# Designing a minibinder for a SKP1-like protein

The target is a SKP1-like protein from Mesangiospermae.

Target sequence: MSSEGKEVITEAAEGSSSQPKPTKTVVTLVSSDEETFEVDIAVANQSEMIKNLILDMEDDVDEFVVPVLNVTGLVLAKVIQYWEKHAEAIDRDQLEAFDMAFVDMHKELLFQVLIAVNFLESRPLLNLLCKTIADGIKDMSVDEVRAYFSIESDFTEEEERQVRDENQWAFEEQ

Starting binder: SDEEELRALRWRHYRRQWRAIYNLMRVLRADGPDYDKAAEALREVVGEVQVYLRALAEFLAEVARRRGQ

Folding the sequences together gives this model.
């Protein structure tokens, strides 16, 4: 009974959800360095920022185009990779394996992805990145953590001691 | 002087960045991580770094105006 006048067939519960679709099911994301990505809206809705922007657009727009400011195409591609994988109907073990492989990147890229994901408001990906960072820094020295977050220091040892003393409440856990 | 102002600017933001990082470390090292708090703390760290970079750029532009005027 899938032939409810074609429009229902095209509703197609239909298993083989190929991504590119007619108008209004796709959003074009434009990175800060002007790379373009066509993403299924259902996939892009993993970003609350993009979801809300699309909701605010008028219905008579033929295409949704969303500039993603301050996010390079390299970083945006990583985020989309996560979204598309998490939109697939795969089992939980395969998805966990994907997540473990996904976060295995150089710290510079990982930090850029974190900044982008915070901007895009993609909560599950943000949580994954937070756990990854926690595992990476929990055994680091204070100086290693400073370098990890790219915080430059040319202050004197006395000034550094002052910072440590001001944050002594956190040192109770070392 | 401009050098004194720059160092004061950098010192003020350095302390803010560290306060955010120490909070993040405390949240991430707690038993049973609270990822809502961790995300909030990470946003704070990122925000403080970005606020500093913006303030630095504005300060350097102001110095250039003083010297060009």
């Amino acid at each position: 009974m899938s032939s409810e006048g074609k429009e229902v067939i095209t509703e197609a519960a239909e298993g083989s959800s190929s991504q590119p679709k007619p108008t209004k099911t796709v959003v074009t994301l434009v990175s800060s360095d002007e790379e373009t990505f066509e993403v299924d809206i259902a996939v892009a809705n993993q970003s609350e920022m993009i979801k809300n922007l699309i909701l605010d657009m008028e219905d008579d727009v033929d295409e949704f185009v969303v500039p993603v400011l301050n996010v390079t195409g390299l970083v945006l591609a990583k985020v989309i990779q996560y979204w598309e994988k998490h939109a697939e109907a795969i089992d939980r073990d395969q998805l966990e394996a994907f997540d473990m492989a996904f976060v295995d990147m150089h710290k510079e890229l990982l930090f850029q992805v974190l900044i982008a994901v915070n901007f895009l408001e993609s909560r599950p990906l943000l949580n994954l990145l937070c756990k990854t960072i926690a595992d990476g820094i929990k055994d680091m020295s204070v100086d290693e953590v400073r370098a990890y977050f790219s915080i430059e220091s040319d202050f004197t040892e006395e000034e550094e001691r002052q910072v440590r003393d001001e944050n002594q409440w956190a040192f109770e856990e070392q | 002087s401009d050098e004194e102002e720059l160092r004061a600017l950098r010192w003020r933001h350095y302390r803010r960045q560290w306060r955010a990082i120490y909070n993040l470390m405390r949240v991430l090292r707690a038993d049973g991580p609270d990822y809502d708090k961790a995300a909030e703390a990470l946003r704070e760290v990122v925000g403080e770094v970005q606020v500093y970079l913006r303030a630095l750029a504005e300060f350097l532009a102001e110095v250039a105006r003083r010297r060009g005027q």

All structures and binding effects here are computed, not measured.

## The first helix and the target's acidic stretch

Problem: Would you expect changing binder arginine 7 to alanine to destabilise the complex?

Solution: Yes, it is likely destabilised. Arg7 rests against target Phe155 and forms a salt bridge with target Glu159, while the short, uncharged alanine holds neither. The starting binder remains the working design.

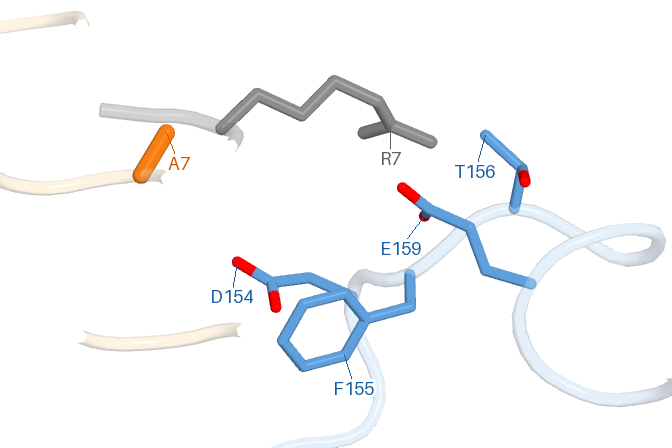
Arginine 7 to alanine near target Phe155 and Glu159, with the old side chain gray, the new one orange and target residues blue. The close-ups each come from a single predicted structure, whose polar contacts are dashed; the description keeps to bonds found in a majority of the models.

Problem: Does tryptophan 11 to alanine bind better or worse than the working design?

Solution: Worse; predicted binding drops, so Trp11 stays. Its broad ring lies against target Phe155, Glu159, Gln162 and Val163. The alanine variant cannot be placed reliably, so lost packing is only a plausible explanation.

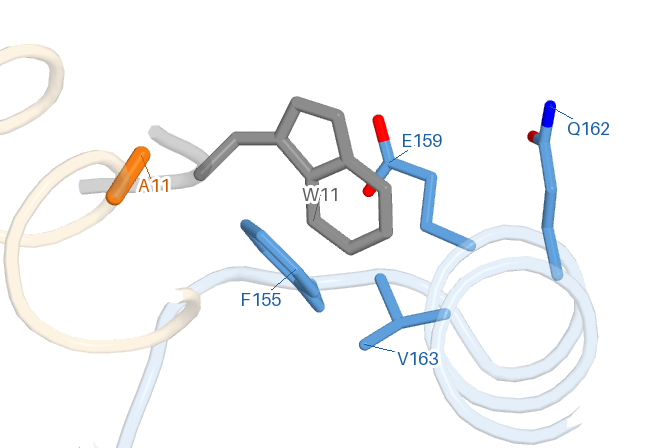
Tryptophan 11 to alanine, with target Phe155, Glu159, Gln162 and Val163.

Problem: Does tryptophan 11 to phenylalanine enhance binding?

Solution: No, predicted binding is about the same, and the edit is not kept. Phenylalanine reaches the same target residues, which suggests that a smaller aromatic ring still covers this patch.

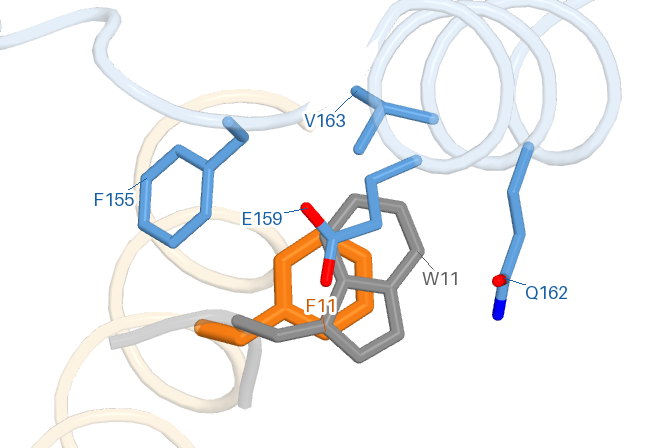
Tryptophan 11 to phenylalanine, with target Phe155, Glu159, Gln162 and Val163.

## Along the first helix

Problem: Is tryptophan 18 to tyrosine, together with arginine 29 to glutamate, predicted to be an improvement?

Solution: No, it is a predicted step backward, and both edits are dropped. Tyr18 gains a hydrogen bond to target Arg146 but gives up target Val142, which binder Tyr22 picks up. Glu29 loses arginine's hydrogen bond to the backbone of target Met140. Either edit could be responsible.

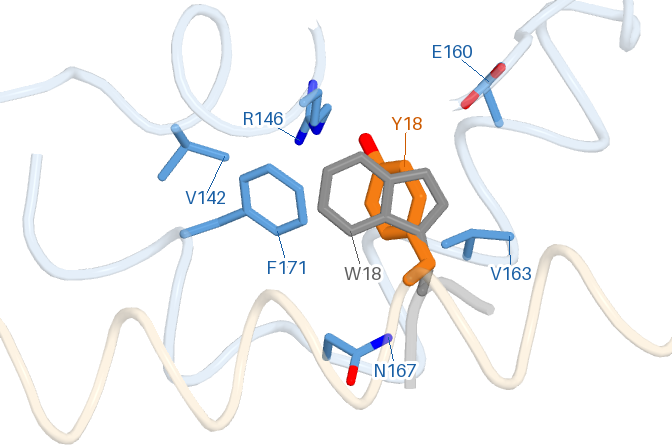
Tryptophan 18 to tyrosine, with target Val142, Arg146 and Val163.

Problem: Would you expect arginine 15 to asparagine to destabilise the complex?

Solution: Yes, computed stability falls, so Arg15 stays. Its salt bridge with target Glu166 gives way to glancing contacts, probably because asparagine lacks both the reach and the charge.

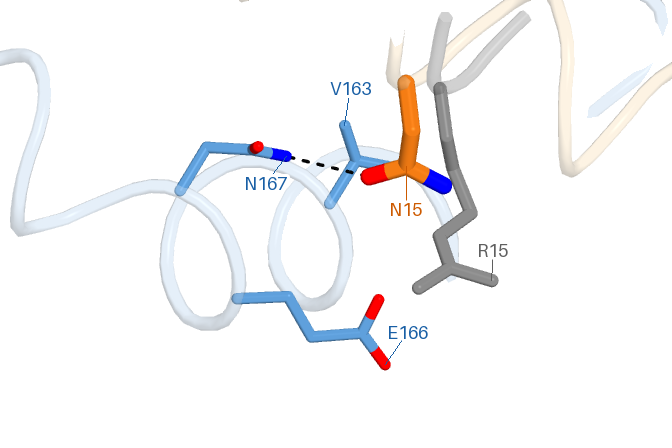
Arginine 15 to asparagine, with target Val163, Glu166 and Asn167.

Problem: Does tryptophan 18 to methionine bind better or worse?

Solution: Better; predicted binding improves, and this becomes the working design. Met18 keeps target Arg146 and Val163, while binder Ile21 gains contact with Arg146 and binder Tyr22 takes over target Val142. A flexible hydrophobic chain may let its neighbours settle closer than a rigid ring does.

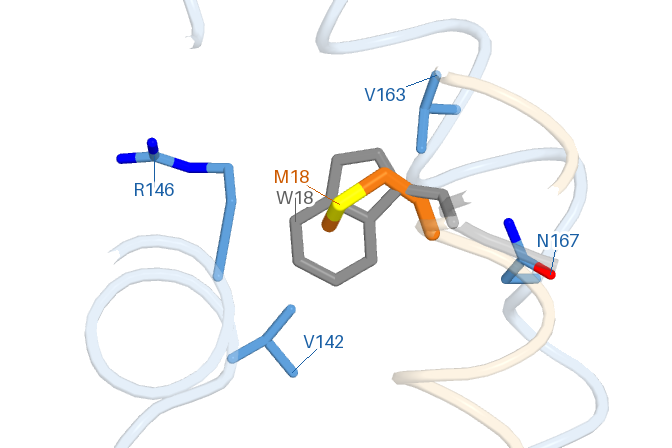
Tryptophan 18 to methionine, with target Val142, Arg146 and Val163.

Problem: Does methionine 25 to alanine enhance binding?

Solution: No, modelled binding hardly changes, and Met25 stays. Alanine gives up packing against target Val145 and Phe171. Binder Arg29 may compensate by shifting from target Met140 to target Ala170 and Phe171.

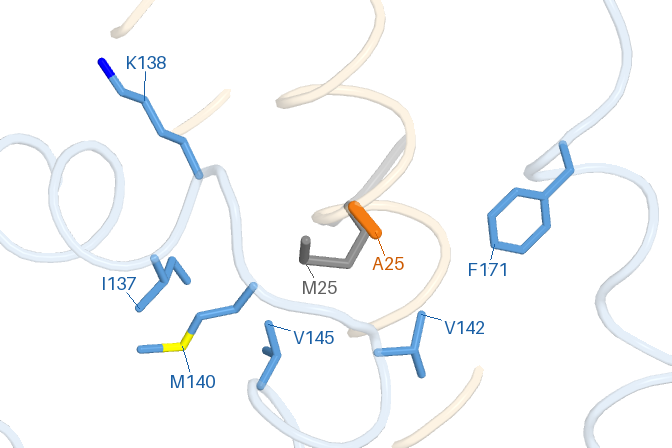
Methionine 25 to alanine, with target Val142, Val145 and Phe171.

Problem: Is arginine 10 to proline, with aspartate 36 to alanine, predicted to be an improvement?

Solution: No, predicted binding is far worse, and neither edit is kept. Arg10 forms a salt bridge with target Asp154, whereas Asp36, on the binder's second helix, has no steady partner. The variant has no trustworthy placement. Proline may disrupt the first helix as well as removing the charge, but this round cannot separate the edits.

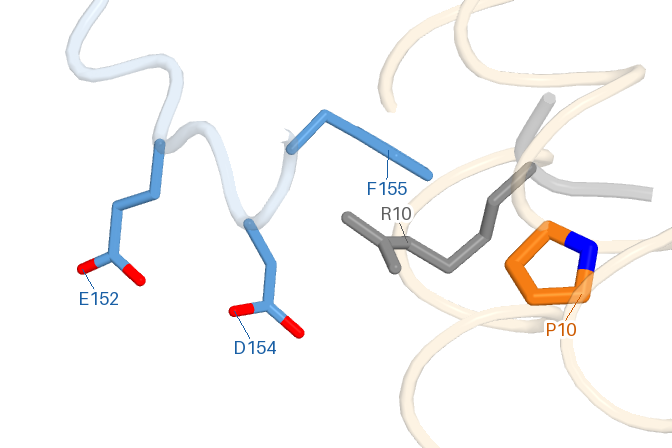
Arginine 10 to proline, with target Glu152, Asp154 and Phe155.

Problem: Would you expect arginine 19 to histidine, with isoleucine 21 to methionine, to destabilise the complex?

Solution: No, stability likely stays the same, and the working design is unchanged. His19 hydrogen bonds to target Asn167 and leans on target Trp169, both of which arginine only grazes. Met21 trades target Phe149 for Ile151. The edits may each be neutral, or they may cancel.

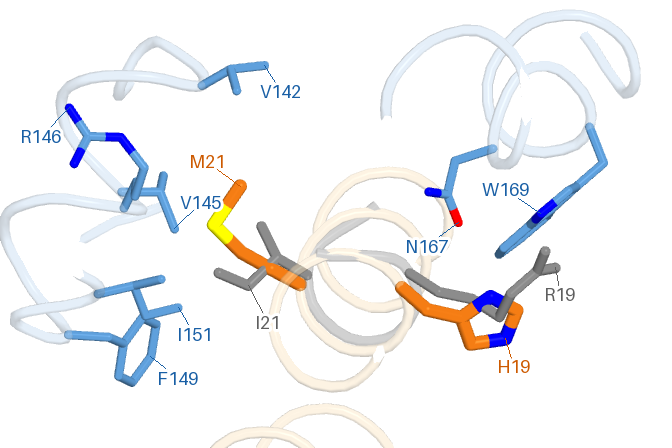
Arginine 19 to histidine and isoleucine 21 to methionine, with target Phe149, Ile151, Asn167 and Trp169.

## The patches around target Cys130 and Asp154

Problem: Does alanine 39 to arginine, with leucine 42 to isoleucine, bind better or worse?

Solution: Better; predicted binding improves, and both edits join the working design. On the binder's second helix, Ala39 only brushes the target, but Arg39 stretches along target Leu126 and Cys130 and hydrogen bonds to Asn127, despite the like charge of target Arg123 nearby. Ile42 keeps target Cys130 and Ile133 and exchanges Phe149 for Ala134. This round alone credits neither edit.

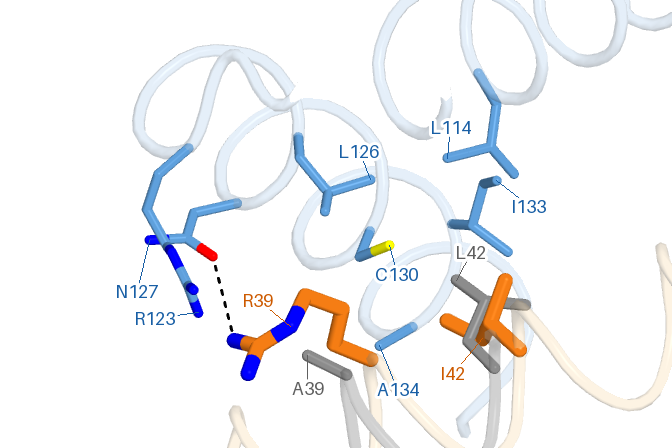
Alanine 39 to arginine and leucine 42 to isoleucine, with target Leu126, Asn127, Cys130 and Ile133.

Problem: Does arginine 10 to lysine enhance binding?

Solution: No, computed binding is essentially unaltered, and Arg10 stays. Lysine only skims target Asp154 and Phe155, losing the salt bridge. That bridge therefore seems dispensable, at least while a helix-friendly positive residue remains.

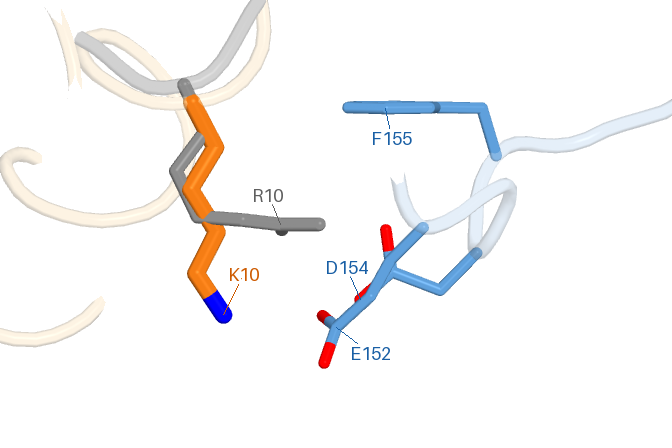
Arginine 10 to lysine, with target Asp154 and Phe155.

Problem: Is returning arginine 39 to alanine predicted to be an improvement?

Solution: No, it is a step backward in the prediction, so Arg39 stays. Alanine touches target Cys130 but loses Leu126 and Asn127. Because binder Ile42 is unchanged, this round isolates a contribution from arginine, probably through its reach and its hydrogen bond.

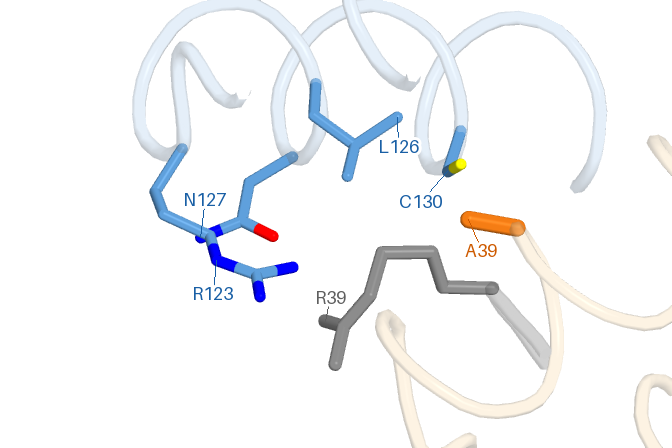
Arginine 39 to alanine, with target Arg123, Leu126, Asn127 and Cys130.

## The second helix beside target Asn118 and Ile115

Problem: Would you expect arginine 43 to tyrosine to destabilise the complex?

Solution: No, stability is likely much the same, and Arg43 is retained. Tyrosine preserves the hydrogen bond to target Asn118 and adds packing against it, with no evident benefit.

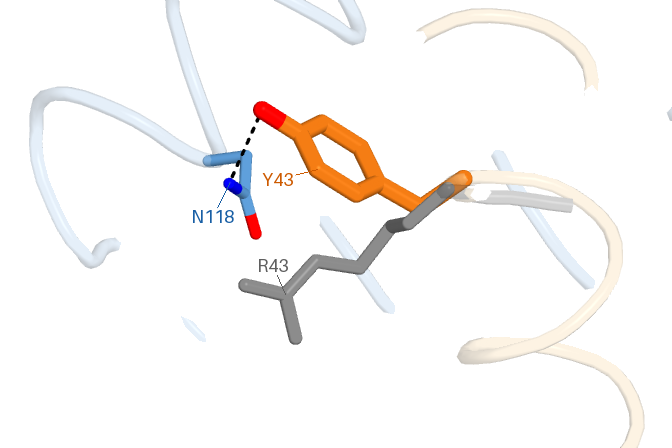
Arginine 43 to tyrosine, with target Asn118.

Problem: Does glutamine 50 to phenylalanine bind better or worse?

Solution: Neither; predicted binding is about the same, so Gln50 stays. Glutamine touches target Ile115, and the ring adds Phe111 and Gln112. However, binder Arg26 and Tyr35 lose hydrogen bonds elsewhere, which may offset the extra packing.

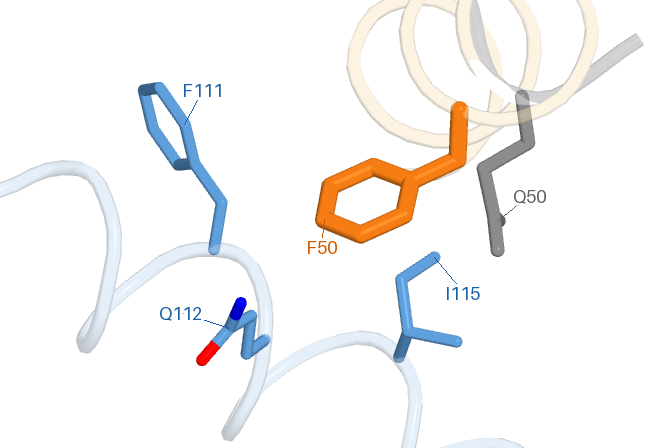
Glutamine 50 to phenylalanine, with target Phe111, Gln112 and Ile115.

Problem: Does arginine 43 to histidine enhance binding?

Solution: No, expected binding barely moves, and the edit is set aside. Histidine also hydrogen bonds to target Asn118. That neutral amide can both donate and accept hydrogen bonds, which may explain why it tolerates such different partners.

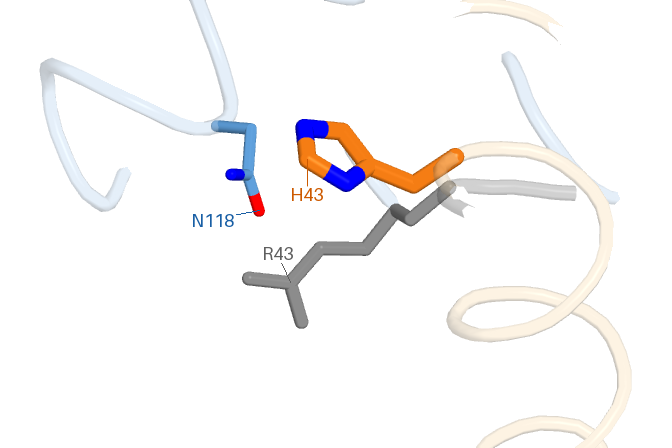
Arginine 43 to histidine, with target Asn118.

## The first helix and the connecting loop

Problem: Is tyrosine 14 to phenylalanine, with arginine 26 to alanine, predicted to be an improvement?

Solution: No, the prediction is roughly equal, and neither edit is kept. Phe14 loses hydrogen bonds to target Ser153 and Glu160 but preserves the ring's packing, including against Ile151, Phe155 and Val163. Ala26 loses hydrogen bonds to the target backbone at Trp169, Ala170 and Glu172. These bonds may add little because water can satisfy the same groups.

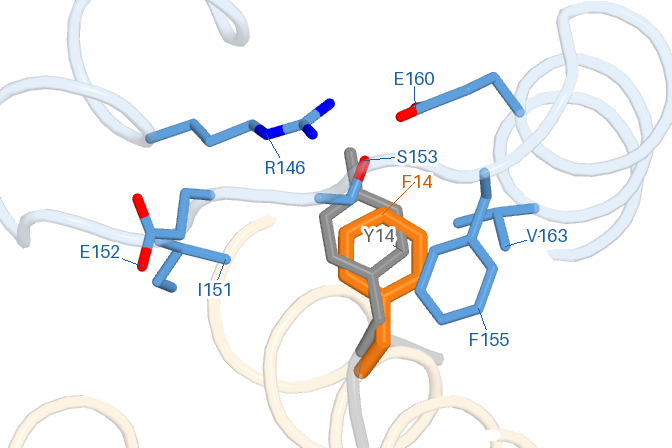
Tyrosine 14 to phenylalanine, with target Ile151, Ser153, Phe155 and Glu160.

Problem: Would you expect proline 33 to isoleucine to destabilise the complex?

Solution: No, it is likely stabilised, and the edit enters the working design. Pro33, in the binder's loop, makes no lasting target contact, whereas Ile33 lies against target Lys138. The branched side chain may suit lysine's hydrocarbon stem, and removing proline may also relax the loop.

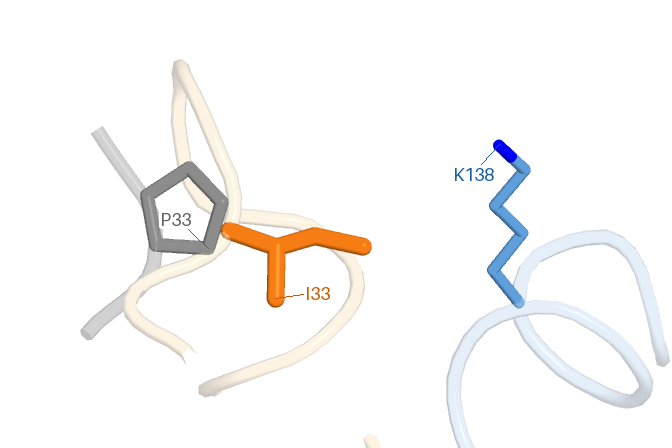
Proline 33 to isoleucine, with target Lys138.

## The whole interface

The best design carries tryptophan 18 to methionine, proline 33 to isoleucine, alanine 39 to arginine and leucine 42 to isoleucine. It is predicted to bind far better than the start.

Final binder: SDEEELRALRWRHYRRQMRAIYNLMRVLRADGIDYDKAREAIREVVGEVQVYLRALAEFLAEVARRRGQ

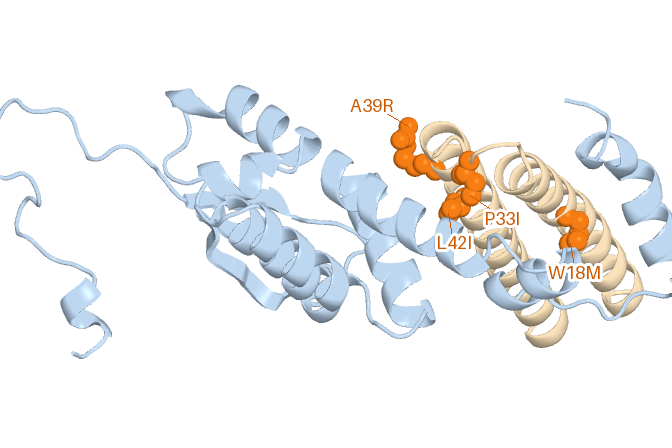
The final complex, with the target pale blue, the binder pale orange and side chains that differ from the start as orange spheres.

On the binder's first helix, the predictions favor arginines at 7 and 15, facing target Glu159 and Glu166. Aromatic rings at 11 and 14 cover the patch around target Phe155 and Val163, and flexible methionine is preferred to tryptophan at 18.

In the loop, they favor isoleucine over proline at 33. On the second helix, they favor a long, hydrogen-bonding arginine at 39, beside a hydrophobic residue at 42. Binder position 43 accepts varied partners for target Asn118, and positions 25 and 50 tolerate the replacements tried.

The predictions argue against short side chains at binder positions 7, 11, 15 and 39. Proline at 10, tyrosine at 18 and glutamate at 29 also warrant caution, although each appears only alongside another edit.